# Shaping a minibinder against a DUF2213 domain-containing protein

The target is a DUF2213 domain-containing protein, possibly just one domain of it. The site combines a long helix with neighboring strands and loops, and the binder is a 72-residue design with four helices. All structures and outcomes here are computed, and none is measured in an experiment.

Target sequence: MTIDAAFTPTSRTRTPEGYLCVKGIAARTGVYQYVSTELDLPGPARIVNVYKPAEELFSPESMATYVDKDVTNDHPEDLVDSTTFREVSVGHVRGVEQDGENLVVDMIIKDQSAIDDIESGKAELSPGYTAEYVEEPGVAPGGQSYEYTQRTILNNHMAVVEAARAGKVARIFDHKPKGTPTMATRKLFLDSNKTLSVVLDEEQAVIVEDGIAKLMKSLDEANERADKAEATKDEAEEKLEEAKKATSDAAIGVRVKQTLDTIASASKIVKNFDSKGLVSPLEIKRAALTQLKPTRDWAGKSEAYITAAFDSAEEDAKETNDEDDDEDAQATKDSLAGLAKDLKNRPKLTNDGSDAYNKFLRGEK

Starting binder: MSIFDDMVRDYERRKRGESSRGRGMQRFFDTLRRNPELLAVYLVFSELMYEAKSPEAERRIREKTRRLLEQL

Folding the sequences together gives this model.
């Protein structure tokens, strides 16, 4: 059984000026719970166990940082220094000592309002300090496991508070108030694994439980909309890419067929027609007409003129070719072989698809 | 400064990679430890904001968290 020796009637005195001299437990060795975000740990907020080892809490370096430091009435907004102390200081720490597992401070309280508060039962102490939090999992002497250890504990001030960070043990000794009967309480689990809970009165538990359920539902609905929007975008992009490929392949196939058909027609008109690697139907027709009637100028004629002349020549050739069918078939076969070679040897399309694609990405027609 | 404003300020500092252990945040965490209903809301708020996939989801969590805190 540990008793708080910080406040016995014989340890509280007054100076002639009316200042209150008191002792209190400022800190104790052990394992304490911290919120992970308070320690700047990554991820969502969770509860972590932190060990306050005796070798750090009672080191001469740390203990020295309590002496002469300001006492404040509640925690100030900022750390106390020479620019802020006058507005927040109500006294100071006169000394520090180790008493077993407890860090005990001797304080002089000078501000009358703070003295009145202390005498009215505001008795918990909360040191305002900095520490390094080192990930050092282990088991404390009392058997509690921990994940982190406090090291390099440097005190800035000592606050008198209604409720201390380390709980009711870290206090100027108080009498537990005989309050209004509390409502019935229950444990509320905050996660599906039942590893995180709080104890609330029933009225608060109903409000929090209902509010949490609404929060989770609202998140699920918003995330589902975001997932559906992303999936719809991905599907549309996939369908667009498939349509681009199908259109490109179909367009190439149509052009190849037109070229082959035109060469075949040209071979019926001109014995031993040589396409010379031409792939344009118009240029093939022009070449065939040039070979058929070399004294005529075909280079300056319009596409419609060339097409009409070629169609007429093709009709004429059908009427005269019954006796020459074998020769025409061989010429056609030779011309198609030449085209197949030329198509295999043509330069690949390079880079130029990027211009059309870049226009699409920019939203240009 | 409301406790809701503190929860949002904590989240935004962490999102920017800034330390939560600066001045002012000590009072916020002390308040959470003293008030288990607020601590419960904070733990859930932090989890759900971490899981949010869109700015719409974040806005909805903020609004419903604010309303929940007003009931407490």
């Amino acid at each position: 059984m540990t008793i708080d020796a910080a406040f016995t009637p014989t340890s509280r005195t007054r100076t002639p000026e009316g200042y209150l001299c008191v002792k209190g437990i400022a800190a104790r060795t052990g394992v304490y719970q911290y919120v992970s975000t308070e320690l700047d740990l990554p991820g969502p907020a969770r509860i972590v166990n932190v060990y306050k080892p005796a070798e750090e809490l009672f080191s001469p370096e740390s203990m020295a940082t309590y002496v002469d430091k300001d006492v404040t009435n509640d925690h100030p907004e900022d750390l106390v220094d020479s620019t802020t102390f006058r507005e927040v200081s109500v006294g100071h720490v006169r000394g520090v000592e180790q008493d077993g597992e407890n860090l005990v401070v001797d304080m002089i309280i000078k501000d009358q309002s703070a003295i009145d508060d202390i005498e009215s039962g505001k008795a918990e102490l909360s040191p305002g300090y900095t520490a390094e939090y080192v990930e050092e999992p282990g088991v404390a002497p009392g058997g509690q496991s921990y994940e982190y250890t406090q090291r390099t504990i440097l005190n800035n001030h000592m606050a008198v508070v209604e409720a201390a960070r380390a709980g009711k043990v870290a206090r100027i000794f108080d009498h537990k108030p005989k309050g209004t009967p509390t409502m019935a309480t229950r444990k509320l689990f905050l996660d599906s694994n039942k590893t995180l809970s709080v104890v609330l009165d029933e009225e608060q538990a109903v409000i929090v439980e209902d509010g949490i359920a609404k929060l989770m539902k609202s998140l699920d609905e918003a995330n589902e909309r975001a997932d559906k929007a992303e999936a719809t975008k991905d599907e549309a992009e996939e369908k667009l890419e498939e349509a681009k490929k199908a259109t490109s392949d179909a367009a190439i196939g149509v052009r190849v067929k037109q070229t082959l058909d035109t060469i075949a027609s040209a071979s019926k008109i001109v014995k031993n027609f040589d396409s010379k690697g031409l792939v344009s139907p118009l240029e093939i027709k022009r070449a065939a007409l040039t070979q058929l009637k070399p004294t005529r100028d075909w280079a300056g004629k319009s596409e419609a003129y060339i097409t009409a002349a070629f169609d007429s020549a093709e009709e004429d050739a059908k009427e005269t070719n019954d006796e020459d069918d074998d020769e025409d078939a061989q010429a056609t076969k030779d011309s198609l072989a030449g085209l197949a070679k030329d198509l295999k040897n043509r330069p690949k399309l390079t880079n130029d698809g990027s211009d059309a694609y870049n226009k699409f990405l920019r939203g240009e027609k | 400064m409301s406790i809701f404003d503190d929860m949002v300020r904590d989240y935004e500092r962490r999102k920017r990679g800034e330390s939560s252990r600066g001045r002012g945040m000590q009072r916020f965490f002390d308040t959470l430890r003293r008030n288990p209903e607020l601590l419960a809301v904070y733990l859930v708020f932090s989890e759900l904001m971490y899981e949010a996939k869109s700015p719409e989801a974040e806005r909805r969590i903020r609004e419903k968290t604010r309303r929940l805190l007003e009931q407490l």

Each round makes one or two swaps in the baseline, the best binder so far.

## The flanking helices and the center of the interface

Round 1 tries D30->R in binder helix 2, which is predicted to be tolerated; the baseline stays. The aspartate forms a salt bridge with target R165, while the arginine only grazes target H75 and V161. That bridge seems dispensable, or is offset as binder R33 also loses its like-charge encounter with target R165.

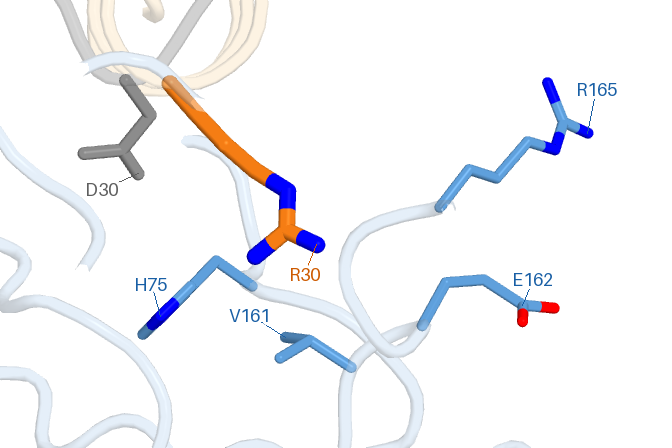
D30->R near target H75, V161 and R165, with the old side chain gray, the new one orange and target residues blue. Throughout, dashed lines are the polar contacts of just the one model drawn; a bond that most other predictions lack is treated as absent in the text.

Round 2, K64->E in helix 4, is a predicted gain and becomes the baseline. The lysine lies against target L215 and S218. The glutamate keeps L215, and binder R60 picks up S218. Negative charge may suit a spot near target K214, though no salt bridge appears.

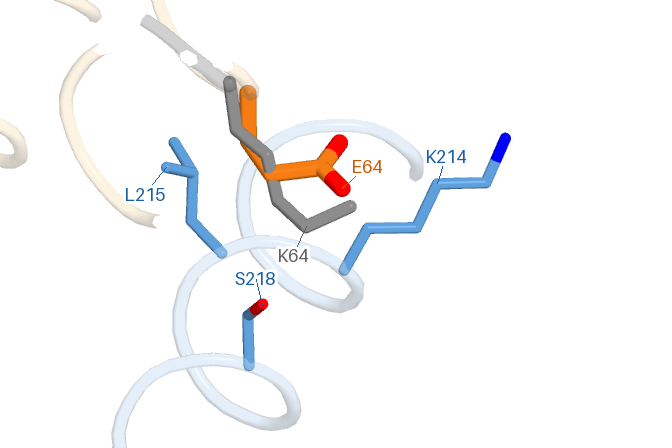
K64->E beside target K214, L215 and S218.

In round 3, L43->E in helix 3 is predicted to be severely damaging and is dropped. The leucine nestles among target A45, R46, I47, F173, L190 and L196; the glutamate retains only L190. This mostly nonpolar pocket probably cannot compensate a charge for the water it must shed.

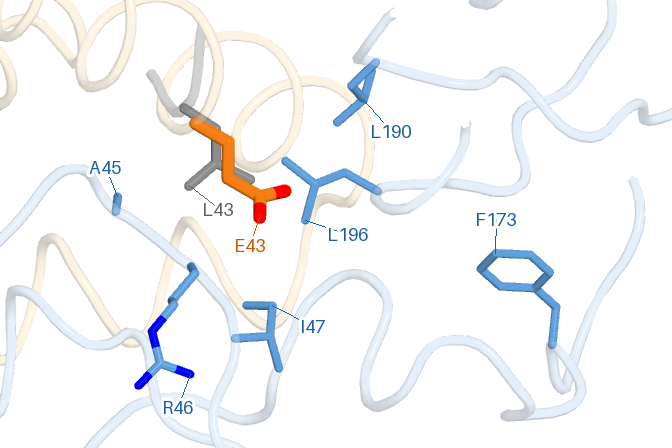
L43->E among target A45, R46, I47, F173, L190 and L196.

## Helices 1 and 3 and the outer contacts

Round 4 pairs R14->M in helix 1 with Y42->F in helix 3. The calculation favors the pair, and both enter the baseline. The arginine touches target T37 and hydrogen-bonds to the backbone of target L41 and G43, whereas methionine rests on target T37 and D40. Phenylalanine keeps the tyrosine's packing on target V35 and A45 but loses its hydrogen bond to T37.

Binder D10 and R13 now hydrogen-bond to target T37, perhaps making up for the lost polar contacts. Neither swap can be credited alone.

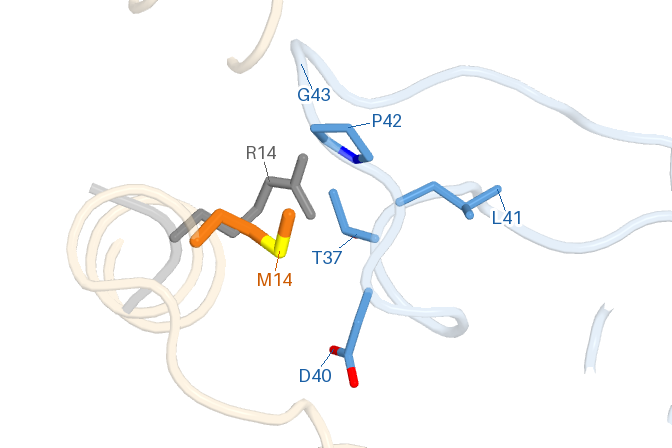
R14->M with target T37, D40, L41 and G43.

Round 5 brings P36->V, a large predicted loss that is discarded. The proline sits against target L200, and with valine the model cannot place the binder reliably. Valine is also nonpolar, so proline's real contribution may be to shape the start of helix 3.

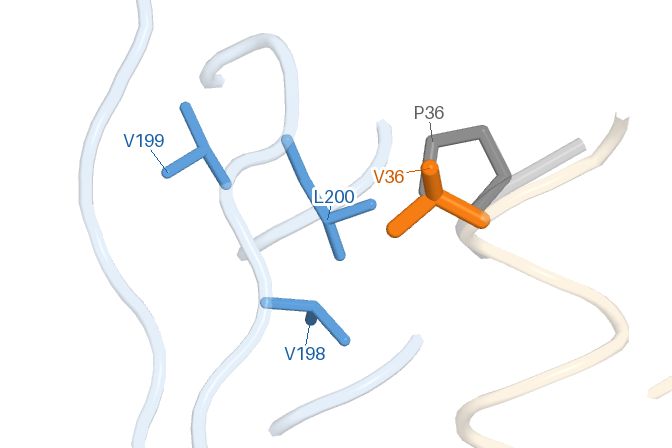
P36->V laid onto the earlier pose, beside target V198, V199 and L200.

Round 6 combines Y50->H in helix 3 and R60->Y in helix 4, which together are expected to hurt; neither is kept. Histidine still contacts target G43 and P44 but lacks the tyrosine's hydrogen bond to the G43 backbone. At position 60, the arginine's hydrogen bond to target S218 dwindles to a faint touch. Either loss could outweigh removing a positive charge near target R225.

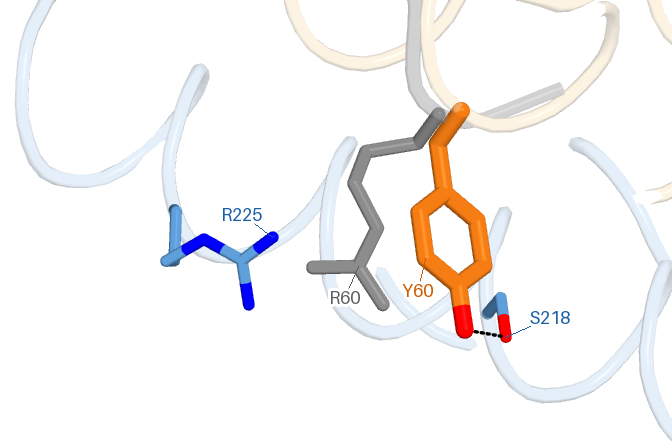
R60->Y near target S218 and R225.

For round 7, R23->S in the loop before helix 2 and Y50->D are jointly predicted to be harmful, so the baseline holds. Position 23 hardly engages the target, brushing E77 before and D78 after. The aspartate keeps target P44 but loses both packing and hydrogen bonding to G43. Together with round 6, this suggests that tyrosine's reach matters, although position 50 is never changed alone.

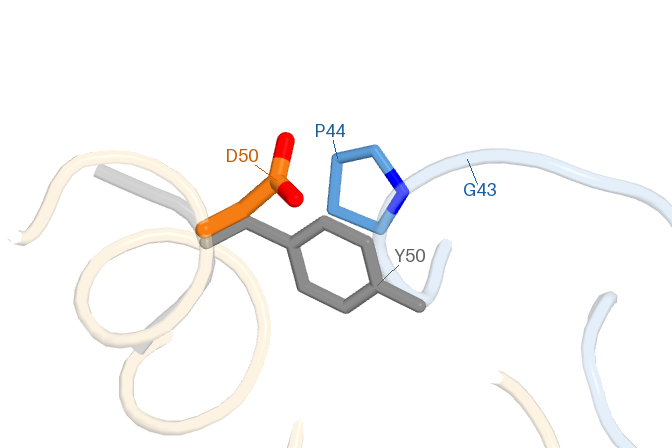
Y50->D next to target G43 and P44.

Round 8's swaps, R33->K in helix 2 and K53->L in the loop after helix 3, are strongly disfavored by the calculation and left behind. In the baseline, binder R33 forms a salt bridge with target E38, while binder K53 forms one with target D227 and also contacts target N223. The variant has no trustworthy pose. Leucine cannot make a salt bridge and lysine has a different geometry from arginine, so either might be responsible.

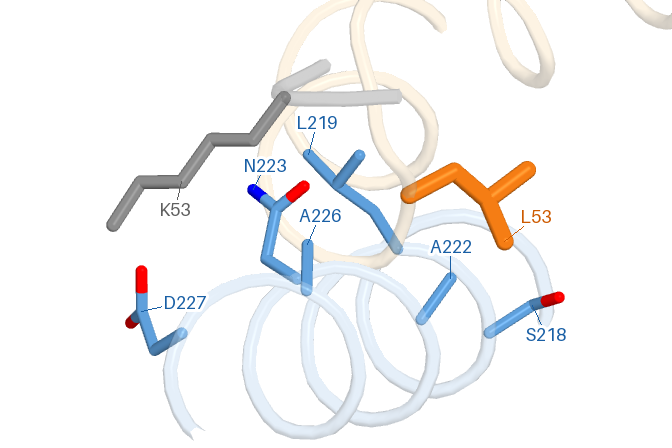
K53->L laid onto the earlier pose, near target N223, A226 and D227.

In round 9, R13->H in helix 1 is predicted to be harmless but does not displace the baseline. The arginine hydrogen-bonds to the backbone of target T37 and pairs with target D40; histidine makes no lasting contact. New packing by binder D10 and R21 on the same target stretch may compensate.

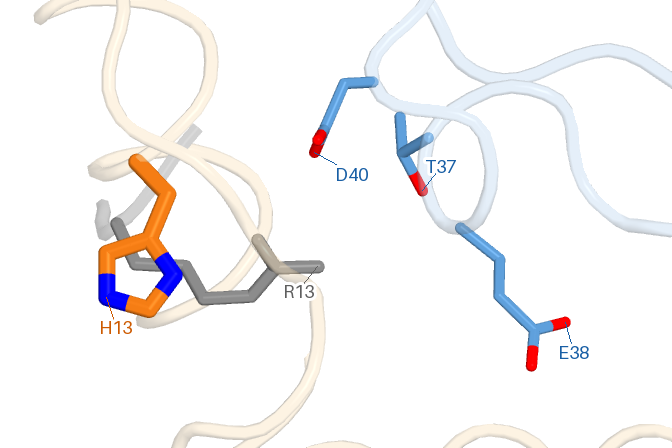
R13->H near target T37, E38 and D40.

## Along the target's long helix

Round 10 tests E64->K, a predicted loss, so glutamate stays. In the current baseline it lies on target L215 and hydrogen-bonds to target S218. Lysine touches both but lacks that bond. This agrees with round 2 and supports a preference for the acidic side chain.

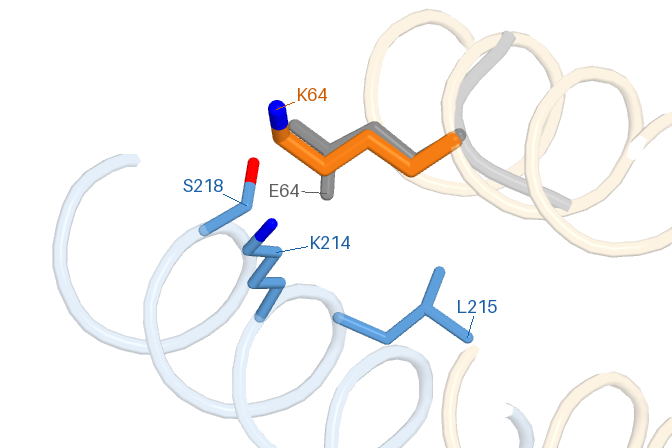
E64->K beside target K214, L215 and S218.

Round 11, V41->N in helix 3, is expected to hurt badly and is set aside. The valine contacts target V208 on the long helix's nonpolar face. With asparagine, the binder adopts a different pose, where the new side chain hydrogen-bonds to target R255. A polar amide probably fits the original greasy surface poorly.

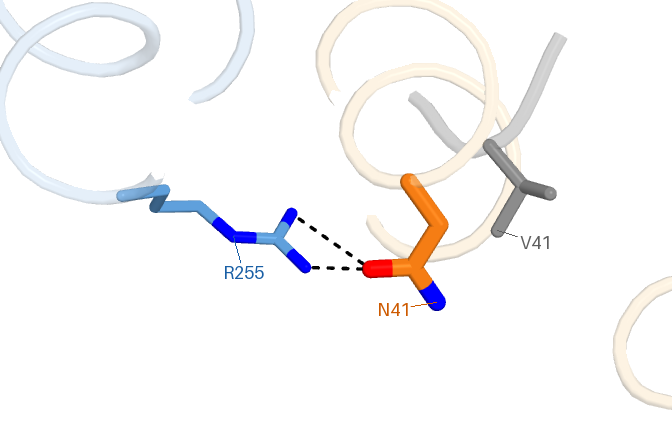
V41->N with target R255, the old binder laid onto the new pose.

## The acidic loops and the start of helix 3

Round 12 makes S20->A in the loop and Q26->L in helix 2. The pair is predicted to be advantageous and joins the baseline. Alanine gives up the serine's hydrogen bond and packing with target E38 but keeps a backbone bond to target D40. Where the glutamine touches target H75, the leucine lies along target E77, D78 and L79 and makes a backbone bond to E77.

The backbone of binder G22, R23 and G24 also gains hydrogen bonds to target D78. Better seating of this loop plausibly explains the result, though the swaps' shares cannot be separated.

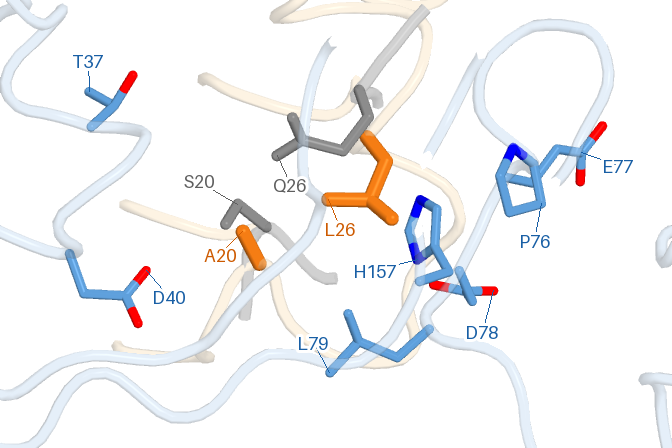
Q26->L and S20->A with target D40, E77, D78 and L79.

With E37->M and L43->N in helix 3, round 13 yields a large predicted loss, and neither carries forward. Methionine stays against target Q204 without the glutamate's hydrogen bond. Asparagine keeps target I47 and L190, even bonding to the L190 backbone, but loses target A45, R46 and L196. Round 3 makes position 43 the likelier cause, suggesting that even an uncharged polar group suits this pocket poorly.

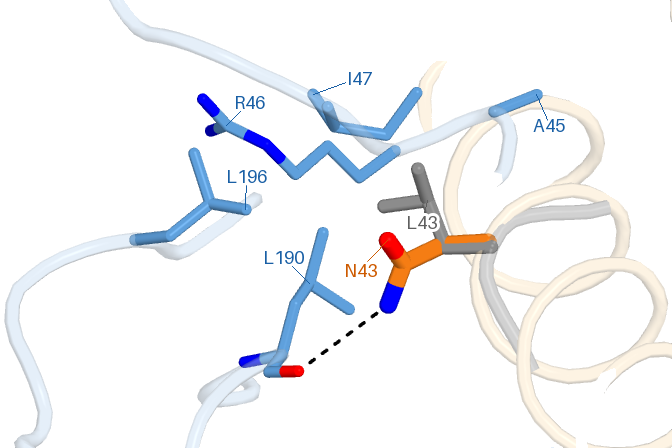
L43->N among target A45, R46, I47, L190 and L196.

Round 14, S19->A in the loop, is predicted to be tolerated, leaving the baseline unchanged. The serine's hydrogen bond to target D40 gives way to a marginal contact. Water may replace such a bond at little cost.

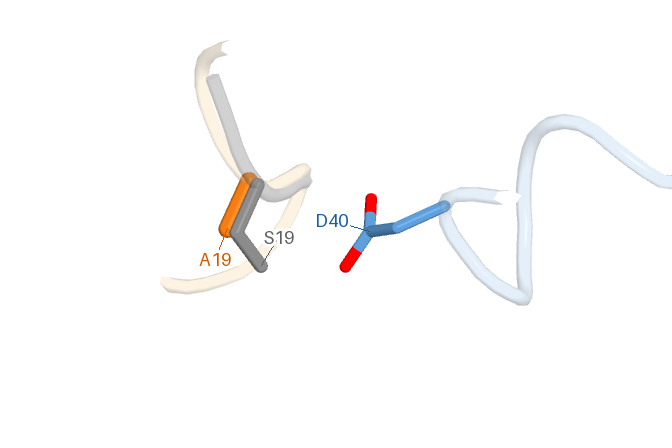
S19->A beside target D40.

Round 15 tries L39->M in helix 3, which is predicted to be harmless and is not adopted. Leucine touches target I47, while methionine reaches target V35 and I172. One set of nonpolar contacts appears about as good as the other.

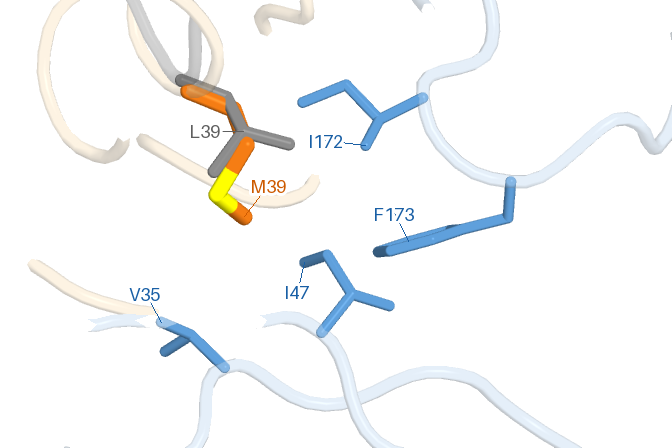
L39->M among target V35, I47, I172 and F173.

In round 16, P36->Q with L39->P is predicted to be very harmful and is rejected. The original residues rest on target L200 and I47, respectively, and the variant cannot be positioned with confidence. Replacing binder P36 is already costly in round 5, and a proline at 39 may also distort helix 3.

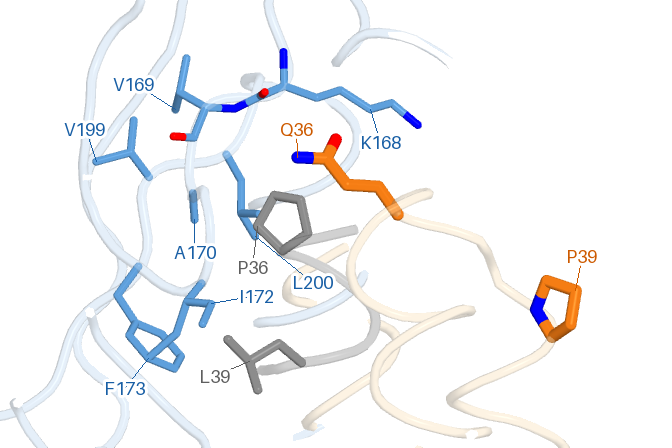
P36->Q and L39->P laid onto the earlier pose, near target I172, F173 and L200.

## What this target wants from a binder

The best design comes from round 12 and carries R14->M, S20->A, Q26->L, Y42->F and K64->E. It is a large predicted gain over the start, with a confidently modelled interface.

Best binder: MSIFDDMVRDYERMKRGESARGRGMLRFFDTLRRNPELLAVFLVFSELMYEAKSPEAERRIREETRRLLEQL

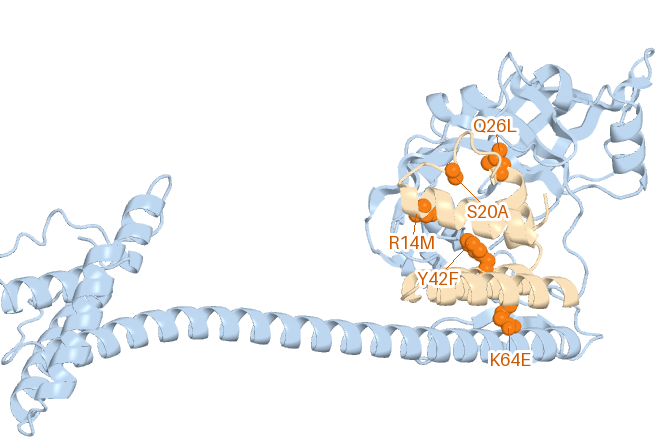
The final complex, target pale blue and binder pale orange, with side chains that differ from the start as orange spheres.

The predictions favor a nonpolar helix 3, with binder P36 at its start, V41 facing the long helix and L43 in the pocket around target I47 and L190. Binder position 39 accepts leucine or methionine. Binder V44, L48, I61, L68 and L72 also line the long helix, though they go untested.

Around this core, the predictions favor glutamate over lysine at binder position 64. As pairs, they favor binder M14 with F42, and A20 with L26. Binder R33, Y50, K53 and R60 look worth keeping, on evidence from double swaps only, while positions 13, 19 and 30 each tolerate the swap tried.

The calculations argue most strongly against replacing binder P36, putting polar side chains at positions 41 or 43, and combining R33->K with K53->L.